User: How can a binder grip a surface where exposed aromatic rings lie among acidic side chains? The target is a DUF695 domain-containing protein from Actinomycetota, and the binder is a nanobody.

Target: MRAYLPMTIDGVRNFYLQKSCVPEIVYAPTIKFITANPELDDEEAEYEISMIAARASGGFVIAVELAEKEVSQHNEETIEILHEIIWDRVEALFVYDSVEDELTWYATQEVGDYLQSVGNK

Starting nanobody: QVKLEESGGGLVQAGGSLRLSCAASGRTVSRYIIGWFRQTPGKERELVAAIGGKSGSTHYADSVKGRFTISRDNAKSTVYLQMNSLKPEDTAVYYCAAGRLPRFYAYWGPGTQVTVSS

In silico complex, binder last:
């Protein structure tokens, strides 16, 4: 299942450098969310979850892929997980523009270059 | 609400080059991830390359790294796939697709045939 981690720039940098994180909150298109929003197809539901994560973020969202066995509980818009998330699970970086209320995709293979380009600014 | 149309396919000898174009109309290349996919008969479509709208961030499949280059001209609402050092195994129908999330491409072009002869 795809899940969305709201982060700050420091959170992204630490996750990238340490190759693991213990997320404070994990957003996902849970069965409860899908059942509560029957008008949304699978893409629309996942996009809405990504935007919920973005609006709760410090400017960034990390998308990860998790196996069902790694999830201990399904809430409304969030999941509880059993273990830390390793970098190999990362599928995308999104940069959130709170003025335009939109996400900008970066490929995982370019996260290092992105972090270098923004430095410690 | 987005329409995509590929062009530039054709027959080329191994070692040759082609440039594919994906023309987008409607709202707009700048908000979408554009991916190039390819498909051979009896197989699933595979992602070849993708480019971010605003970021210009790129992803390539390992099988095409160093040979293919994806680029984007937002003023023309067009995405390009430059295919160099073509091999017979690159023979496929090539599709462009647009989406907001990497695994969910909601809009697809009709495809263009690329045939690489040995």
């Amino acid at each position: 299942m795809r899940a969305y981690l709201p982060m700050t720039i420091d959170g992204v940098r630490n996750f990238y450098l340490q190759k693991s994180c213990v997320p404070e909150i994990v957003y996902a298109p849970t069965i409860k969310f899908i059942t509560a929003n029957p008008e949304l197809d699978d893409e629309e539901a996942e996009y809405e979850i990504s935007m919920i994560a973005a609006r709760a973020s410090g400017g960034f969202v990390i998308a990860v892929e998790l196996a069902e066995k790694e999830v201990s509980q399904h809430n409304e818009e969030t999941i509880e997980i059993l273990h830390e998330i390793i970098w190999d699970r990362v599928e995308a970086l999104f940069v959130y523009d709170s003025v335009e209320d939109e996400l900008t995709w970066y490929a995982t293979q370019e996260v290092g270059d992105y972090l270098q380009s923004v430095g410690n600014k | 609400q987005v329409k995509l149309e590929e062009s530039g396919g054709g027959l080329v000898q191994a070692g040759g080059s082609l440039r594919l174009s994906c023309a987008a109309s409607g709202r707009t290349v700048s908000r979408y991830i554009i991916g190039w996919f390819r498909q051979t008969p009896g197989k699933e479509r595979e992602l070849v390359a993708a480019i971010g709208g605003k970021s210009g961030s790129t992803h390539y499949a390992d099988s095409v790294k160093g040979r293919f280059t994806i680029s984007r001209d937002n003023a023309k609402s067009t995405v390009y796939l430059q295919m160099n050092s073509l091999k017979p195994e690159d023979t496929a129908v090539y599709y462009c697709a647009a989406g907001r999330l990497p695994r969910f491409y909601a809009y697809w072009g009709p495809g263009t045939q690329v045939t690489v002869s040995s």

Reply: It must cover the rings while leaving the charged groups either water or polar partners. Initially, the nanobody's CDR2 loop follows the target strand around Trp105, which CDR1 also touches, while CDR3 spans the target's Phe94 and the helix bearing Glu43, Glu46 and Tyr47. Numbering runs sequentially along each chain, without an antibody scheme. Every structure and binding outcome here is computed, not measured.

User: What does histidine in place of the binder's Arg100 do?

Reply: It is predicted to impair binding severely. Both residues rest against the target's Tyr47 from this CDR3 position, but only arginine forms a salt bridge with its Glu43. Histidine, shorter and mostly neutral, probably cannot supply that charge pairing.

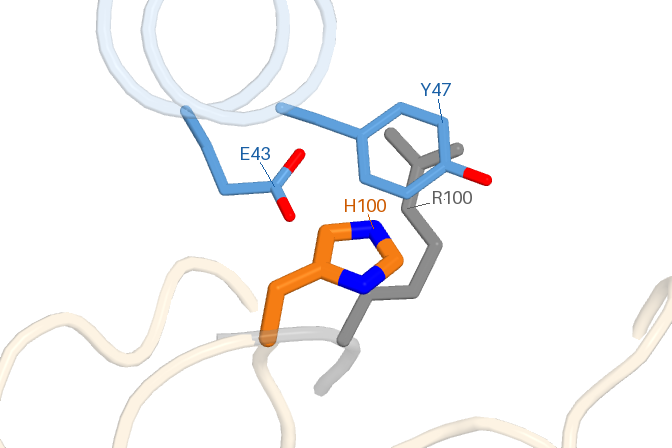
Histidine (orange, new) in place of Arg100 (gray, old), with the target's Glu43 and Tyr47 (blue). These views use one predicted model apiece and draw its polar contacts as dashes; only those that persist from model to model count as bonds in the text.

User: And valine in place of Ala50, in CDR2?

Reply: This step is predicted to impair binding, so alanine stays. Valine makes fuller contact with the target's Trp105, which binder Ser57 now also touches, but binder Thr58 loses a hydrogen bond to target Glu110. The extra bulk may shift the loop.

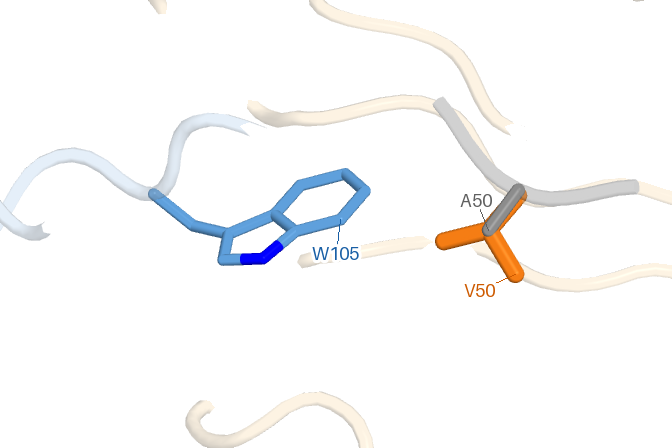
Valine in place of Ala50, beside the target's Trp105.

User: What about arginine in place of Ser55, in the same loop?

Reply: A large impairment of binding is predicted. Serine hydrogen-bonds to the backbone of the target's Trp105 and lies against its Tyr106. The arginine variant cannot be placed reliably, so a poor fit for the long side chain is only an inference.

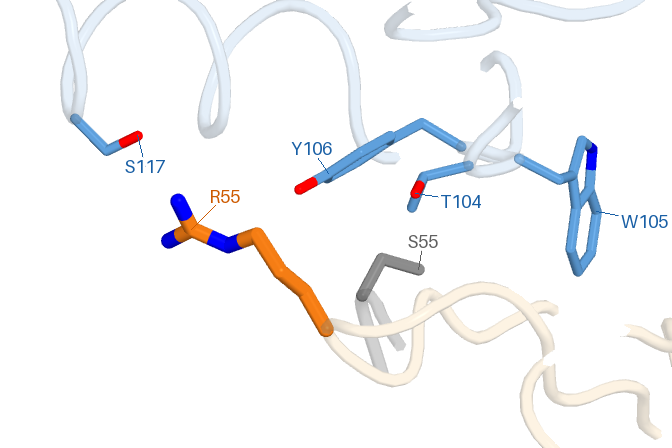
Arginine in place of Ser55, with the target's Thr104, Trp105 and Tyr106.

User: How does arginine in place of the binder's Lys54 fare?

Reply: It is predicted to improve binding, giving the best design so far. Either CDR2 residue forms a salt bridge with target Glu102, and binder Leu101 loses contact with target Phe94. Arginine's broad guanidinium group may pair better with the carboxylate, though the contacts alone don't explain the gain.

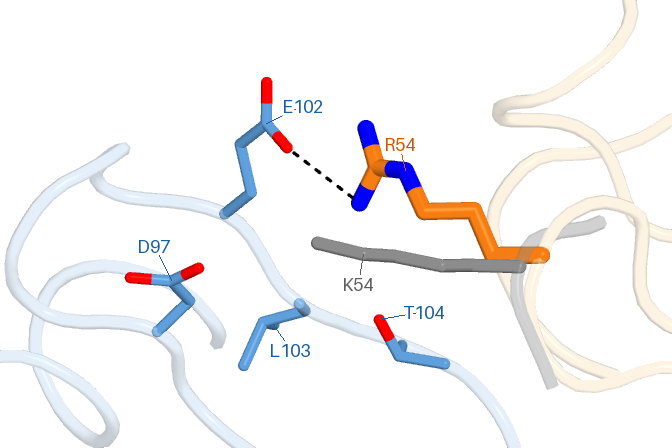
Arginine in place of Lys54, with the target's Asp97, Glu102 and Thr104.

User: With Arg54 kept, what about asparagine in place of His59 in CDR2?

Reply: That is predicted to impair binding greatly. Asparagine preserves histidine's hydrogen bond and close contact with target Gln109. Elsewhere, binder Leu101 regains target Phe94, while binder Arg103 loses a salt bridge to target Glu91. Nothing local accounts for so large a drop.

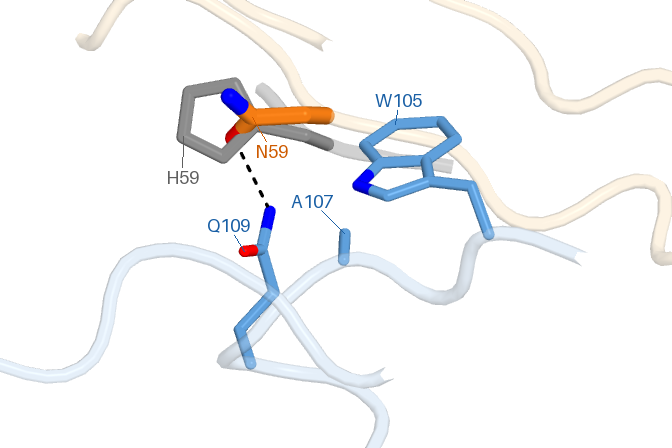
Asparagine in place of His59, with the target's Trp105, Ala107 and Gln109.

User: And glycine in place of Leu101, in CDR3?

Reply: The substitution is predicted to impair binding sharply. Leucine nestles against the target's Tyr4, Glu46 and Tyr47, whereas the glycine variant has no dependable modelled position. Removing the side chain probably sacrifices nonpolar surface and loosens the loop.

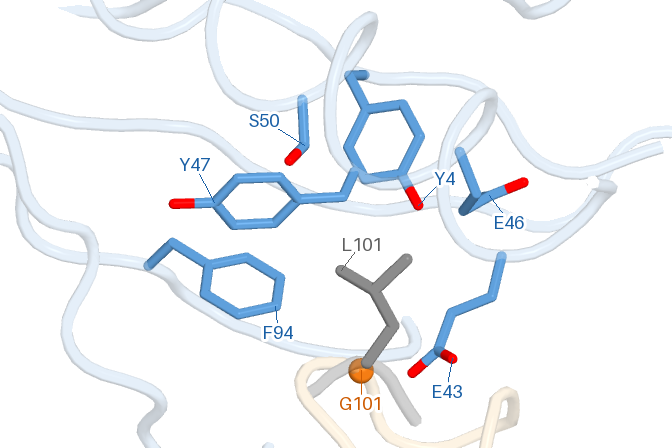
Glycine in place of Leu101, with the target's Tyr4, Glu46, Tyr47 and Phe94.

User: What comes of phenylalanine in place of the binder's Arg103?

Reply: It is predicted to improve binding and is carried forward. This CDR3 arginine formed salt bridges with the target's Glu65 and Glu91, but sat against its positively charged Arg2. Phenylalanine contacts the target's Arg2, Ala63, Glu91 and Phe94. Relieving repulsion and covering nonpolar surface seem to outweigh the lost bridges. Binder Ala50 and His59 also settle against target Trp105, His59 eases away from target Gln109, and binder Leu101 recovers target Phe94.

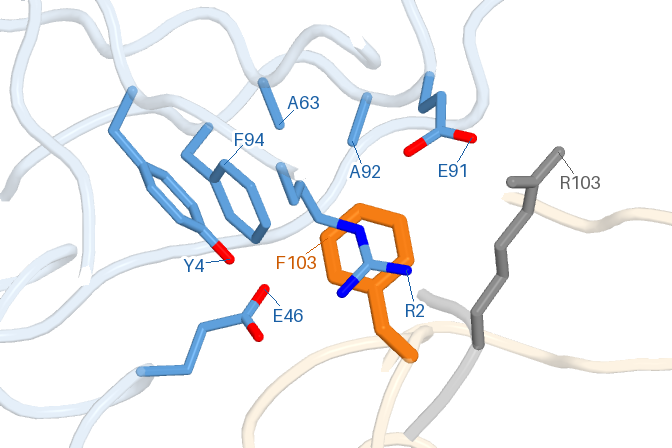
Phenylalanine in place of Arg103, with the target's Arg2, Ala63, Glu91 and Phe94.

User: How about asparagine in place of Ser57, in CDR2?

Reply: This step is predicted to impair binding heavily. Serine touches the target's Tyr106 and hydrogen-bonds to its Glu110 and Ala107 backbone; asparagine only grazes the strand. Binder Ser55 and Thr58 lose their hydrogen bonds too. New contacts from binder Arg54 and Ser55 to target Glu100 and Thr104, respectively, suggest a displaced loop.

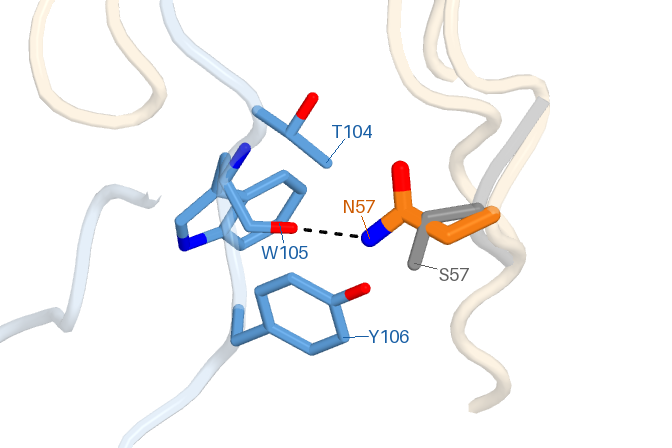
Asparagine in place of Ser57, with the old binder overlaid on the new pose, near the target's Thr104, Trp105 and Tyr106.

User: And alanine in place of that same Ser57?

Reply: It too is predicted to impair binding severely. Alanine still touches target Tyr106, but both hydrogen bonds vanish, and binder Phe104 loses target Asp42. Together, the two substitutions suggest that this position needs a hydroxyl on a short side chain.

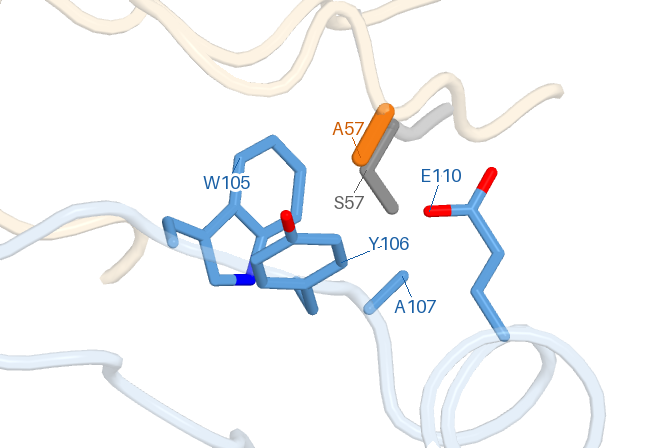
Alanine in place of Ser57, with the target's Tyr106, Ala107 and Glu110.

User: What does threonine in place of the binder's Ser55 do?

Reply: It is predicted to impair binding greatly. No trustworthy arrangement emerges, so the fate of serine's contacts with the target's Trp105 and Tyr106 is uncertain. Threonine retains a hydroxyl but adds a methyl group; limited room would fit both this result and arginine's.

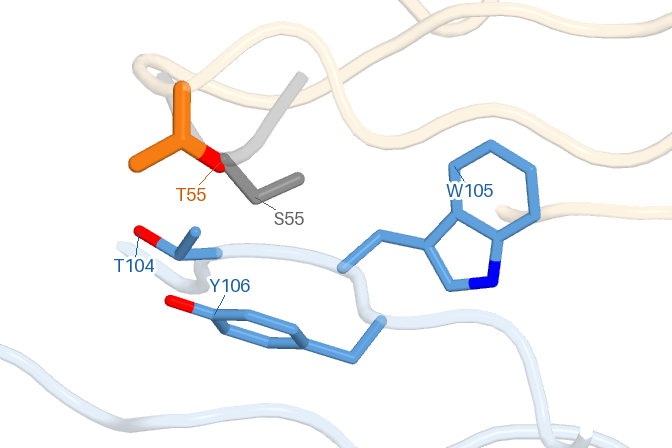
Threonine in place of Ser55, with the target's Thr104, Trp105 and Tyr106.

User: What about leucine in place of Phe104, in CDR3?

Reply: This substitution is predicted to improve binding and joins Arg54 and Phe103 in the best design so far. Leucine keeps the ring's contacts with the target's Glu43 and Glu46 but gives up its Asp42. Binder Phe103 now reaches target Ala92, and binder Ala106 meets target Glu43, so the smaller residue may let CDR3 sit closer.

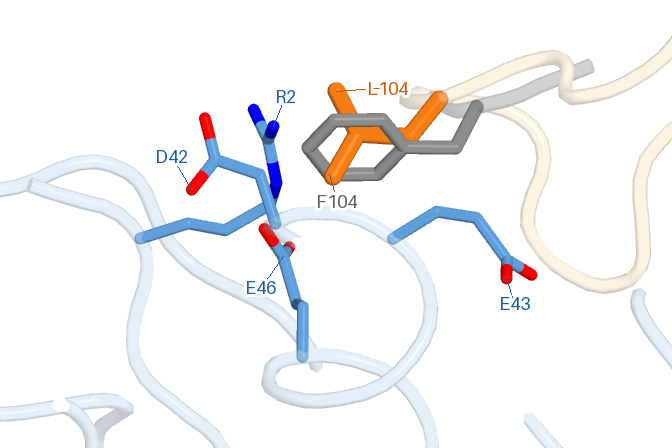
Leucine in place of Phe104, with the target's Asp42, Glu43 and Glu46.

User: And methionine in place of Ile34, in CDR1?

Reply: Predicted binding is essentially unchanged, and isoleucine stays. Neither side chain makes lasting contact with the target, which probably explains the indifference.

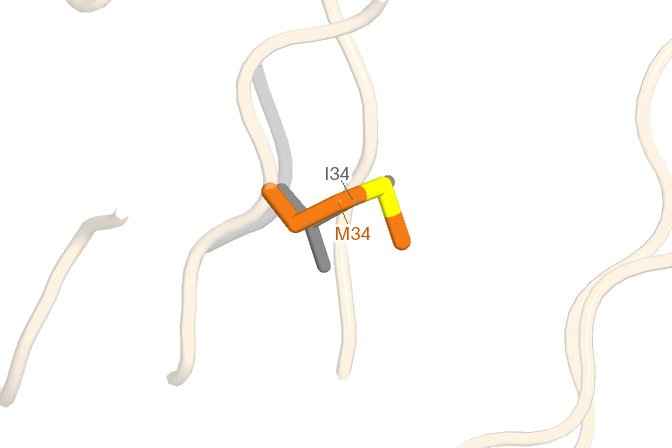
Methionine in place of Ile34, with no target residue near enough to draw.

User: How does valine in place of Gly52, in CDR2, fare?

Reply: It is predicted to impair binding sharply. Glycine just brushes target Trp105, and valine makes no consistent contact. Binder Ala50 loses that tryptophan, and binder Ser55 loses its hold on the strand, although the backbone of binder Arg100 gains a hydrogen bond to target Glu43. Glycine probably permits a close approach or loop shape that valine prevents.

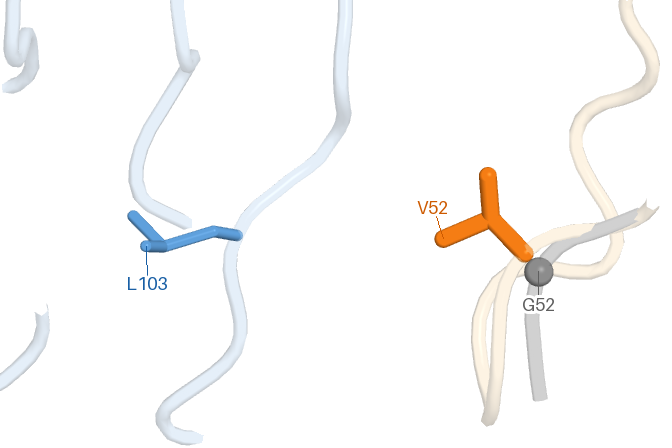
Valine in place of Gly52, with the old binder overlaid on the new pose, near the target's Leu103.

User: What happens with phenylalanine in place of Pro102, in CDR3?

Reply: This step is predicted to impair binding. Proline lies against both Phe94 and Trp105 of the target, while phenylalanine keeps only Trp105, and binder Phe103 loses target Ala92. Binder Arg54 gains a salt bridge to target Asp97 and a hydrogen bond to target Thr104, apparently too little to replace proline's compact fit.

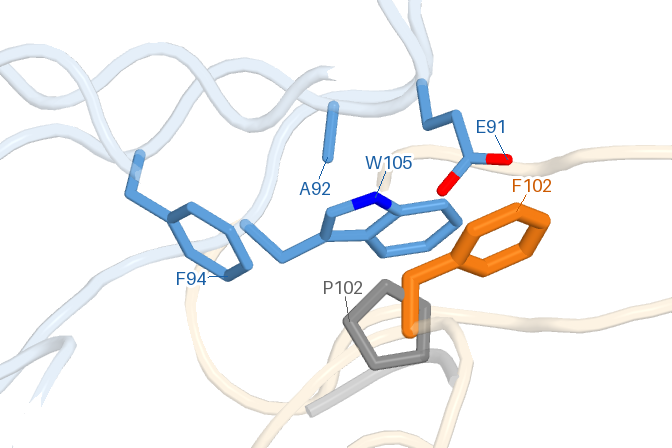
Phenylalanine in place of Pro102, with the target's Ala92, Phe94 and Trp105.

User: And tryptophan in place of the binder's Phe103?

Reply: Tryptophan is predicted to impair binding, so phenylalanine remains. It keeps all of phenylalanine's partners and adds hydrogen bonds to the target's Tyr4 and Glu46, while binder Arg31 gains a salt bridge to target Glu100. These contacts don't explain the loss; crowding or the cost of burying polar groups might.

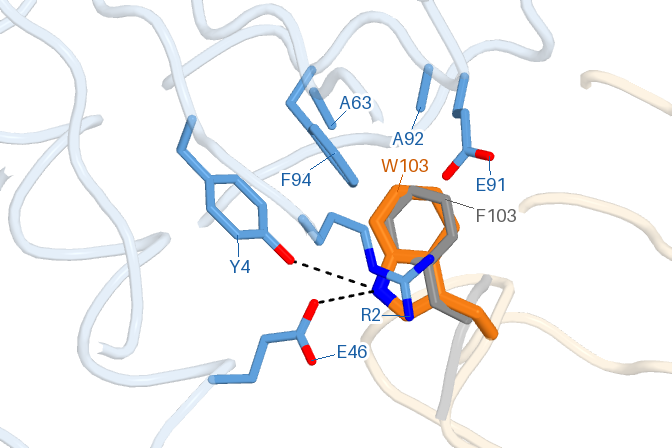
Tryptophan in place of Phe103, with the target's Arg2, Tyr4, Glu46 and Phe94.

User: What about threonine in place of the binder's Leu101?

Reply: A large impairment of binding is predicted. Leucine spans the target's Glu46, Tyr47 and Phe94, but the shorter, more polar threonine reaches only Tyr47. As with glycine, the likely problem is too little hydrophobic bulk to bridge helix and strand.

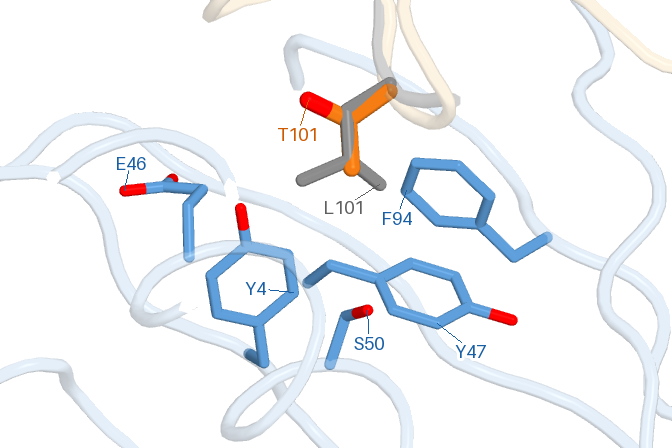
Threonine in place of Leu101, with the target's Glu46, Tyr47 and Phe94.

User: How about valine in place of Ile33, in CDR1?

Reply: That is predicted to impair binding. Both residues touch the target's Trp105, but valine has one carbon fewer and may cover the ring less fully.

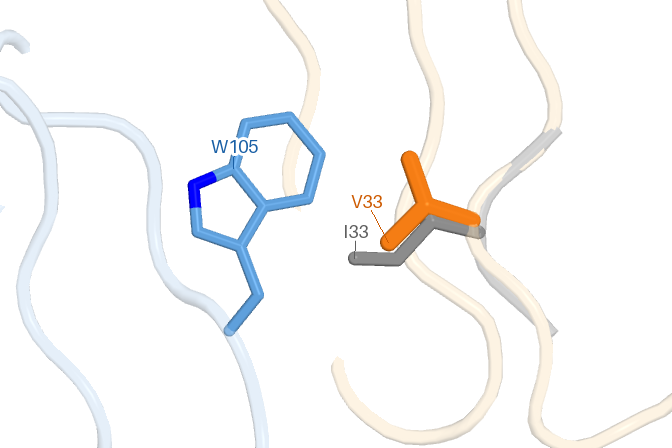
Valine in place of Ile33, beside the target's Trp105.

User: And asparagine in place of the binder's Arg100?

Reply: It is predicted to impair binding severely. Like histidine, asparagine retains contact with target Tyr47 but loses the salt bridge to target Glu43, again suggesting a need for a long, positively charged side chain.

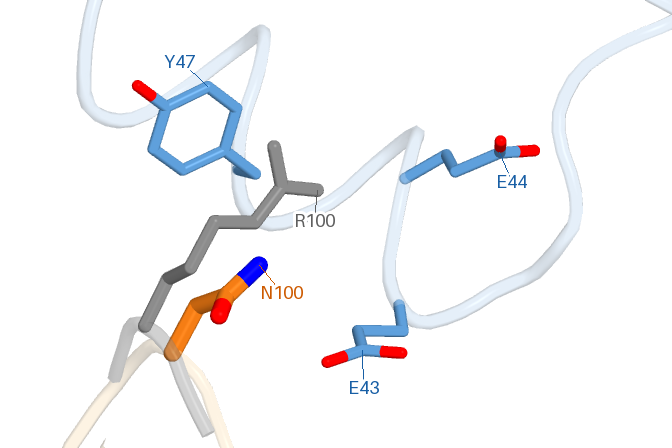
Asparagine in place of Arg100, with the target's Glu43, Glu44 and Tyr47.

User: Which design comes out best overall?

Reply: The nanobody with arginine in place of Lys54, phenylalanine in place of Arg103 and leucine in place of Phe104. Together these are predicted to improve binding greatly over the start, and the interface is modelled with confidence.

Final nanobody: QVKLEESGGGLVQAGGSLRLSCAASGRTVSRYIIGWFRQTPGKERELVAAIGGRSGSTHYADSVKGRFTISRDNAKSTVYLQMNSLKPEDTAVYYCAAGRLPFLYAYWGPGTQVTVSS

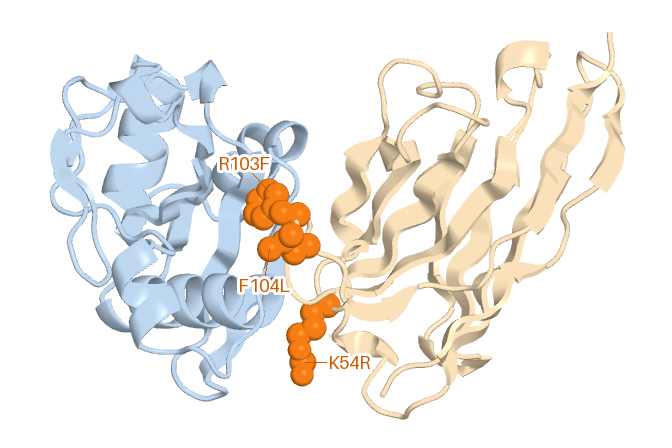
The whole final complex, with the target pale blue, the binder pale orange and side chains that differ from the start as orange spheres.

User: So what does this target want from a binder?

Reply: In CDR3, the predictions favor a positive charge followed by a fitted hydrophobic stretch. Binder Arg100 pairs with target Glu43, while binder Leu101 and Pro102 together cover the target's Tyr47, Phe94 and Trp105. Beside target Arg2, phenylalanine suits binder position 103 better than arginine or tryptophan, and leucine is preferred to phenylalanine at position 104.

In CDR2, they favor small residues along the target's strand: Gly52, with Ser55 and Ser57 hydrogen-bonding to the target backbone. Binder Arg54 supplies a partner for target Glu102, and the binder's Ile33, Ala50 and His59 surround target Trp105.

The predictions argue against enlarging those small CDR2 residues, removing the binder's Ser57 hydroxyl or Arg100 charge, or shrinking its Ile33, His59 or Leu101. Extra contacts alone are a poor guide, since a bulkier side chain can add them and still impair predicted binding.